Designing a minibinder against a bacterial DUF192 domain-containing protein

Target sequence: MGWEIKARMVQVVNQTRRAILASQCEVARSFFARGRGLLGRQSLPVGGGLLIEPCNSIHMLFMRFAIDAIFVDRNGTVVALYPDLPPWRIYAGHRQARYVLELPVGVIAATNTVVGDQIVVQELQE

Starting binder sequence: MTLEEKKEKLKKAAKAFFDKVKELAKKGKNVTKEDKKELEKLFKNAAKAYLKVEDASENEKEIEKDPDIQGILIEAGSQELSNLLAKIFQ

Computed backbone of the complex, before any changes:
Amino acid sequence: MGWEIKARMVQVVNQTRRAILASQCEVARSFFARGRGLLGRQSLPVGGGLLIEPCNSIHMLFMRFAIDAIFVDRNGTVVALYPDLPPWRIYAGHRQARYVLELPVGVIAATNTVVGDQIVVQELQE
Amino acid sequence: MTLEEKKEKLKKAAKAFFDKVKELAKKGKNVTKEDKKELEKLFKNAAKAYLKVEDASENEKEIEKDPDIQGILIEAGSQELSNLLAKIFQ
């Protein structure tokens, strides 16, 4: 049981701010997982999130709840921020982003995350 | 309105939105403010139609089994759609 859960979970840290963005963040890298995203979900748990890679833009079509979105480039640098992104937002993105973090609303503000901050992604074994 | 009628409205609204995205992505710099407003209207129409289908269905497996709905969800989640929207709004 535990070994099936360990796949695709990471901790995401804003190294610049010394703050945890997500302690148990899901990862979507396959074609199907990236397309699915958060569709069908009612919320994200506190400390949770979804890392979608590769990804440089998202839209909120058919989403049921708002999120905070952080776009990060290949060097781990935050290149765009979208706090409180509502379900009816048609576009969020940045041309240089390598991945997006989809997080519960309030995480950007609580961590004081700004463009230029350095993000570290750490795999979890459990 | 029946669940099937709601599904048909969703299919029409989603197609209208997807087609408009493809149309506008071809215009490049020529996309106008009015074009973007129309696209946002179509987006909201599709989103509302989907919620009505979801609310009328007590079983999400039923929604996912409908091949037309599956196709809509696949296109909505596609990186191609996201890339086209980036061309319009960047």

Plausible as they may be, all structures and binding effects here are computed predictions, not measurements.

1. Does A47Q bring about stronger binding than the template, the best design so far and at this point the starting binder? Result: No; predicted binding about matches the template, which is kept. In binder helix 2, A47 only grazes target L61 and F62. Glutamine reaches further, lying against F62 and hydrogen bonding to the backbone of F62 and M63, yet these contacts bring no evident gain.

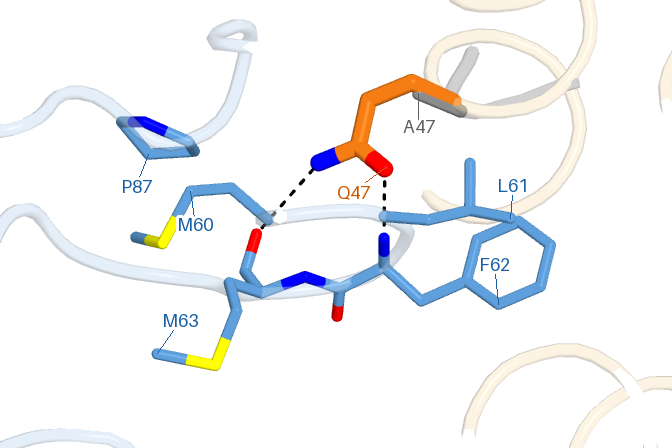
A47Q beside target M60, L61, F62, M63 and P87, with the old side chain gray, the new one orange and target residues blue. Dashes in these pictures mark polar contacts in a single prediction; the description keeps to bonds found in a majority of the models.

2. Does binding get worse or better with E54Q? Result: Most likely neither, by prediction, so the template stays. E54, also in helix 2, rests against target R64 and forms a salt bridge with it. Neutral glutamine keeps the packing without the charge pair, which suggests that this bridge contributes little.

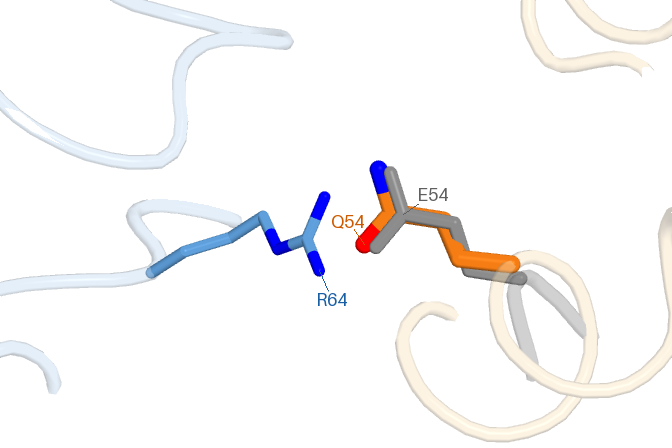
E54Q beside target R64.

3. We need a binder at least as good as the template. Does E54Q with S82D clear that bar? Result: Yes, it is predicted to roughly match it, though not to replace it. Q54 again gives up the bridge to target R64. In helix 5, S82 has a backbone hydrogen bond to target S57, whereas D82 forms a salt bridge with target R34. Since E54Q alone is neutral, this exchange appears about even too.

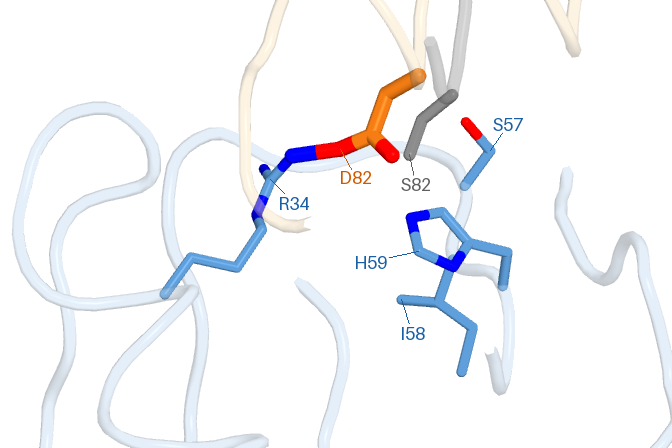
S82D with target R34, S57, I58 and H59.

4. Does L85I strengthen binding? Result: Yes, stronger binding is predicted, and this variant becomes the template. L85 in helix 5 contacts target H59 and I90; isoleucine keeps H59 but trades I90 for Y91. Binder E40 also loses touch with I90. The two side chains are equally large and nonpolar, so the gain plausibly comes from shape, with isoleucine's earlier branch fitting better against the two rings.

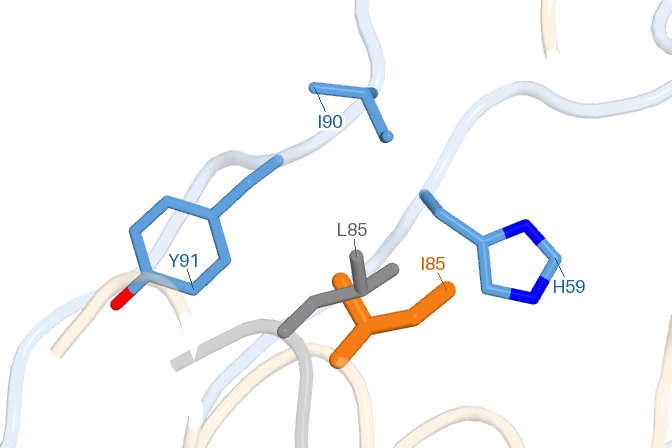
L85I with target H59, I90 and Y91.

5. Is binding worse or better with E54K? Result: Probably neither; the computed outcome is about level, and the template stands. Lysine still lies along target R64, but the salt bridge gives way to two positive charges close together. That even a reversal is tolerated suggests charge matters little here, perhaps because water screens it.

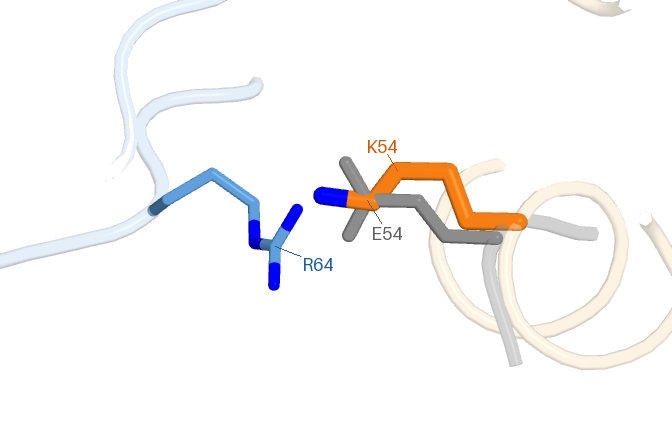
E54K beside target R64.

6. Is A86K at least as good as the template? Result: No, it is predicted to fall short and is dropped. A86 in helix 5 makes only glancing contact with target S57 and Y91. Lysine packs against Y91 and hydrogen bonds to target N56, so the contacts do not explain the loss. Confining a long, charged side chain may cost more than it returns.

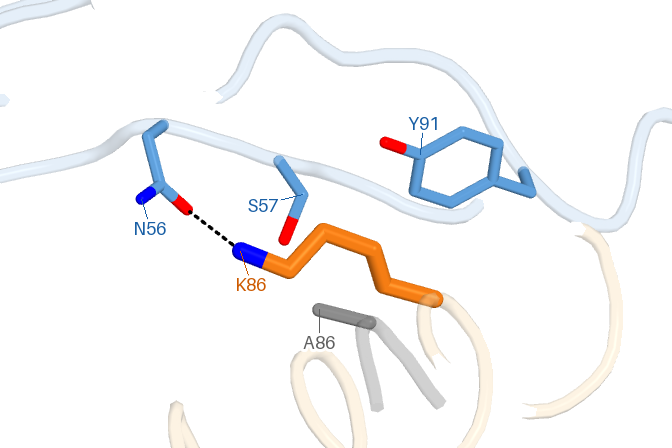
A86K with target N56, S57 and Y91.

7. Does F43M bring about stronger binding? Result: No; modelled binding is about the same, and F43 stays. This helix 2 residue sits against target M60, L61, W88, R89 and I90. Methionine, flexible and nonpolar, reaches the same residues, so an aromatic ring seems unnecessary for covering this patch.

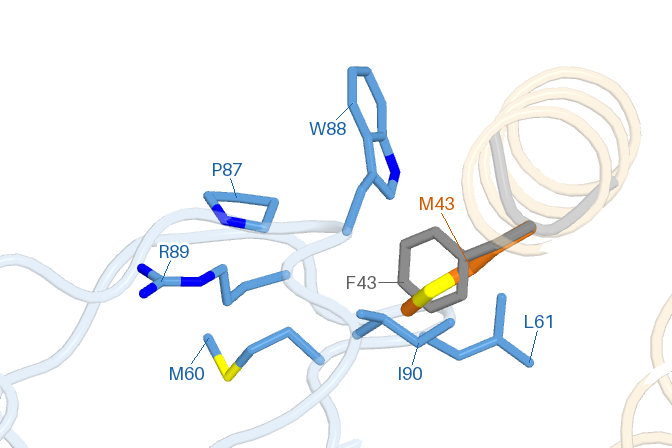
F43M amid target M60, L61, P87, W88, R89 and I90.

8. And with F43N, does binding get worse or better? Result: Worse, the prediction says, so the template is unchanged. Asparagine keeps target L61 and I90 and hydrogen bonds to the W88 backbone, but no longer packs against M60, W88 or R89. Binder L10 also loses target F62. The amide may fit this largely nonpolar patch poorly, though the loss could also lie in that wider shift.

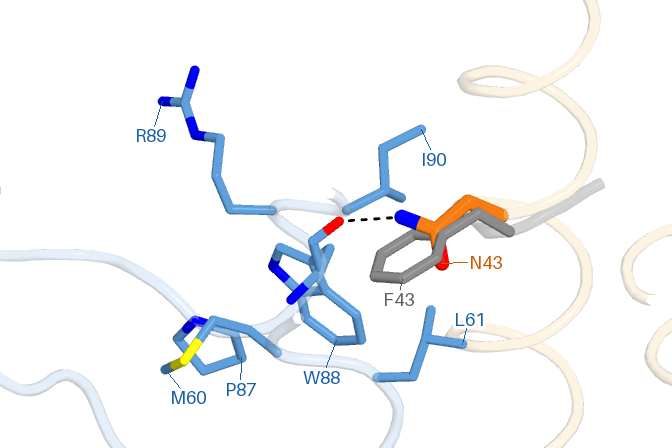
F43N amid target M60, L61, P87, W88, R89 and I90.

9. Does E60A with A86V at least hold level with the template? Result: No, weaker binding is expected, and neither substitution is kept. E60 in helix 3 hydrogen bonds to target Q42 and forms a salt bridge with target R64; alanine makes no lasting contact. V86, much like A86, only brushes the target, at N56, S57 and Y91. Losing the E60 contacts is a plausible cause, but valine, which suits helices less well than alanine, could also be responsible.

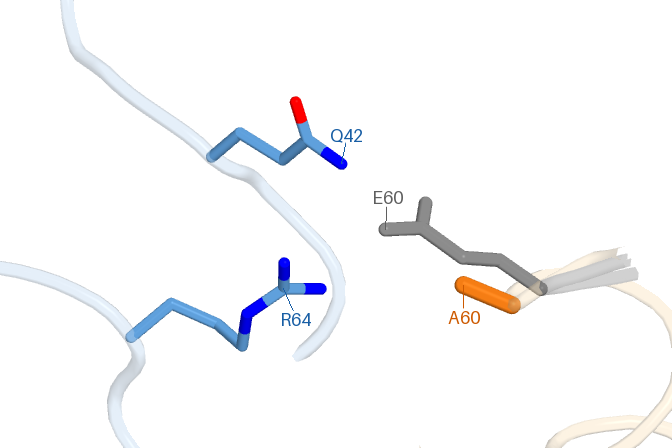
E60A with target Q42 and R64.

10. Does Q79M give stronger binding than the template? Result: Yes, by prediction, and it becomes the new template. Q79 in helix 5 hardly reaches target R34, while methionine settles against F31, R34 and G35 on a target helix. Nearby, binder G77 gains a backbone-to-backbone hydrogen bond with target R36 and binder E80 meets F31, although binder E64 loses its salt bridge to R36. A nonpolar chain probably suits the phenylalanine ring and the open surface at glycine better than an amide does.

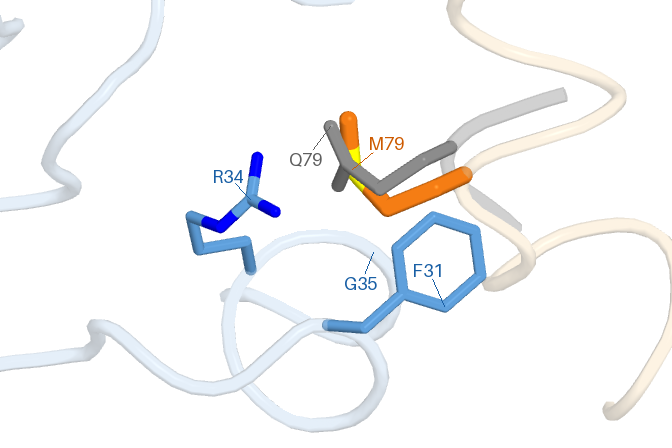
Q79M with target F31, R34 and G35.

11. Which way does binding move with F89Y? Result: Most likely neither way, as modelled, and F89 is retained. Both rings pack against target I90 and Y91 from helix 5. The added hydroxyl finds no hydrogen-bonding partner on the target, which fits the level outcome.

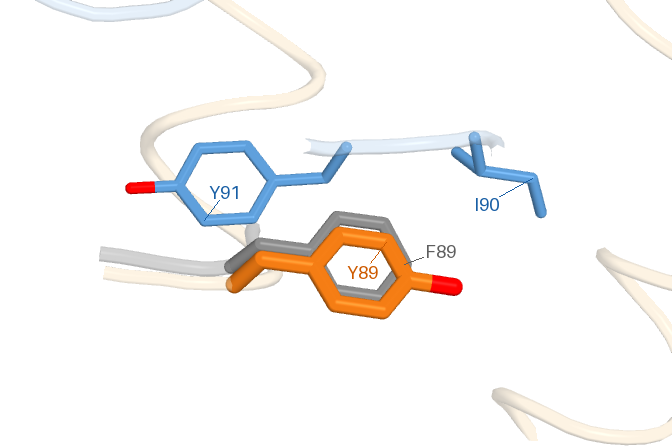
F89Y with target I90 and Y91.

12. Does A47Q with E54D measure up to the template? Result: Yes, it is predicted to surpass it, and both substitutions are carried forward. Where alanine scarcely reached the target, Q47 hydrogen bonds to the backbone of target F62 and M63 and packs against F62, P87 and W88. The shorter D54 keeps the salt bridge to target R64, and binder Y50 gains a hydrogen bond to that arginine. A47Q alone was neutral on an earlier template and E54D is untested alone, so neither can take the credit.

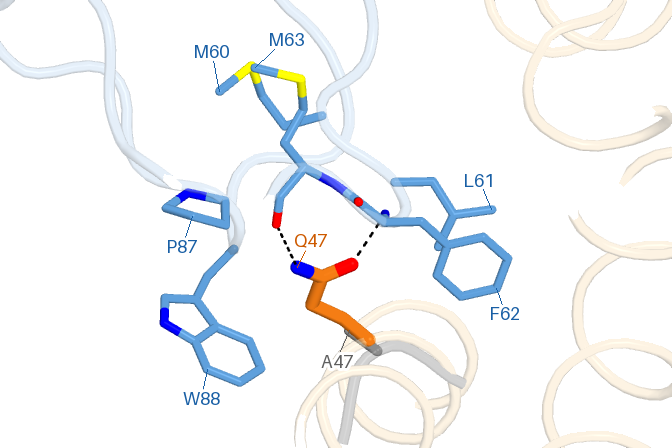
A47Q with target M60, L61, F62, M63, P87 and W88.

13. Does Y50F bring about stronger binding? Result: Yes, computed binding strengthens, making this the template. Y50 in helix 2 packs against target F62 and hydrogen bonds to target R64. Phenylalanine lacks the hydroxyl and packs against both. The ring may serve better lying along the arginine, whose charge binder D54 and E60 can already satisfy.

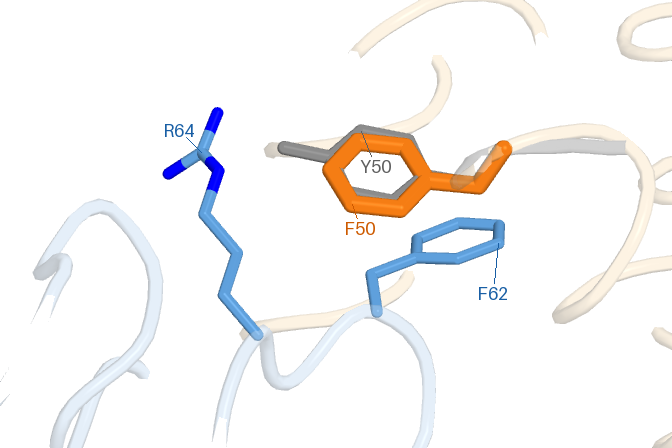
Y50F with target F62 and R64.

14. Is binding worse or better with F43S? Result: Most likely neither, according to the prediction, so F43 remains. Of phenylalanine's packing partners, serine keeps only target I90, and it adds a hydrogen bond to the target W88 backbone. Binder E40 shifts from I90 to W88. Lost bulk alone therefore cannot explain the setback with F43N, and the contacts do not show why serine fares differently. The template has changed since then, and Q47 may now help secure this region.

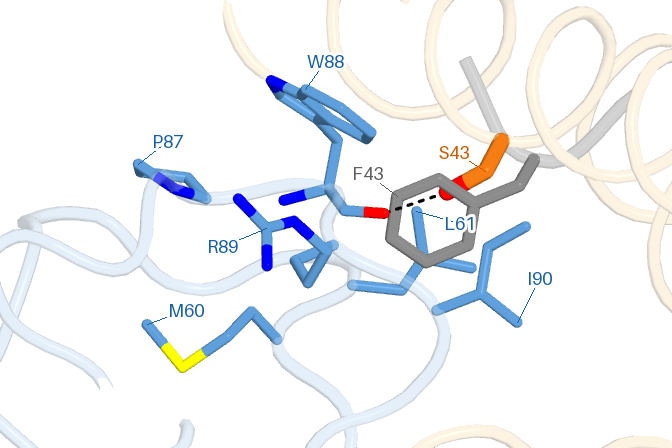
F43S amid target M60, L61, P87, W88, R89 and I90.

15. On the present template, does F89Y clear the bar? Result: Yes, it is predicted to match it, which leaves the template in place. Tyrosine again keeps phenylalanine's contacts with target I90 and Y91. Binder E40 loses target I90 and binder Q47 stops packing against target F62, at no evident cost.

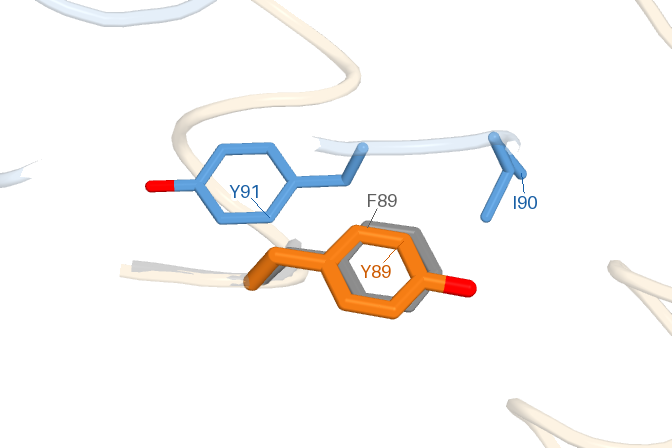
F89Y with target I90 and Y91.

16. Does L51W strengthen binding? Result: No, predicted binding weakens, and L51 is kept. Leucine in helix 2 rests on target W88. Tryptophan instead lies against target M63 and R64 and hydrogen bonds to both, and binder Q47 gains contacts with target M60, L61 and P87. However, binder F17, F43 and A46 lose their packing against target I90, R89 and F62, respectively. The bulky ring probably shifts the binder at the expense of its established fit.

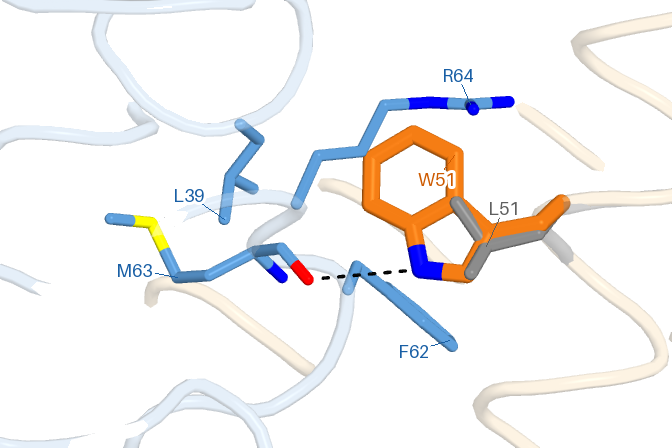
L51W with target L39, F62, M63 and R64, the old binder laid onto the new pose.

The best design overall comes from variant 13 and carries A47Q, Y50F, E54D, Q79M and L85I. It is predicted to bind far better than the starting binder, with a confidently modelled interface.

Final binder sequence: MTLEEKKEKLKKAAKAFFDKVKELAKKGKNVTKEDKKELEKLFKNAQKAFLKVDDASENEKEIEKDPDIQGILIEAGSMELSNLIAKIFQ

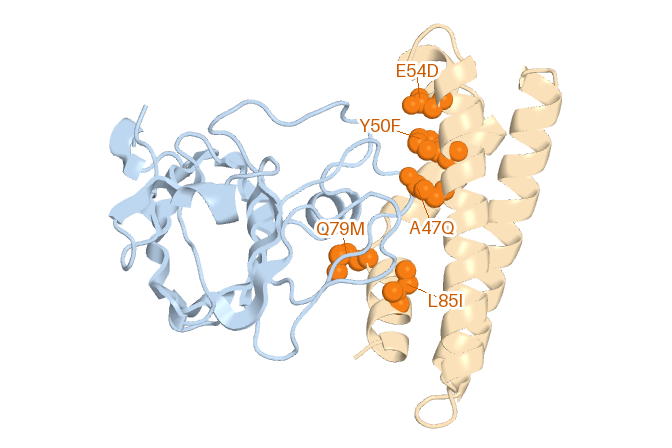
The whole final complex, target pale blue and binder pale orange, with side chains that differ from the start as orange spheres.

What does this target want from a binder? The predictions favor nonpolar cover for its loops. Binder L10, A46, F50, I72, L73 and A76 gather around target F62, while binder F17, F18, L39 and F43 cover target L61 and I90. Most of these positions are never varied, so their role rests on the modelled structure. The best supported choices are isoleucine at 85 against target H59 and Y91, methionine at 79 against target F31, R34 and G35, and phenylalanine rather than tyrosine at 50.

Among polar residues, the predictions favor Q47, which bonds to the target backbone, together with D54, although charge at 54 seems to matter little by itself. Binder E60, facing target Q42 and R64, and the small A86 are best retained, since changing them together is predicted to weaken binding. Position 89 accepts phenylalanine or tyrosine, and position 43 tolerates methionine or serine. The substitutions to avoid are asparagine at 43, lysine at 86 and tryptophan at 51, each of which adds hydrogen bonding to the target yet lowers predicted binding.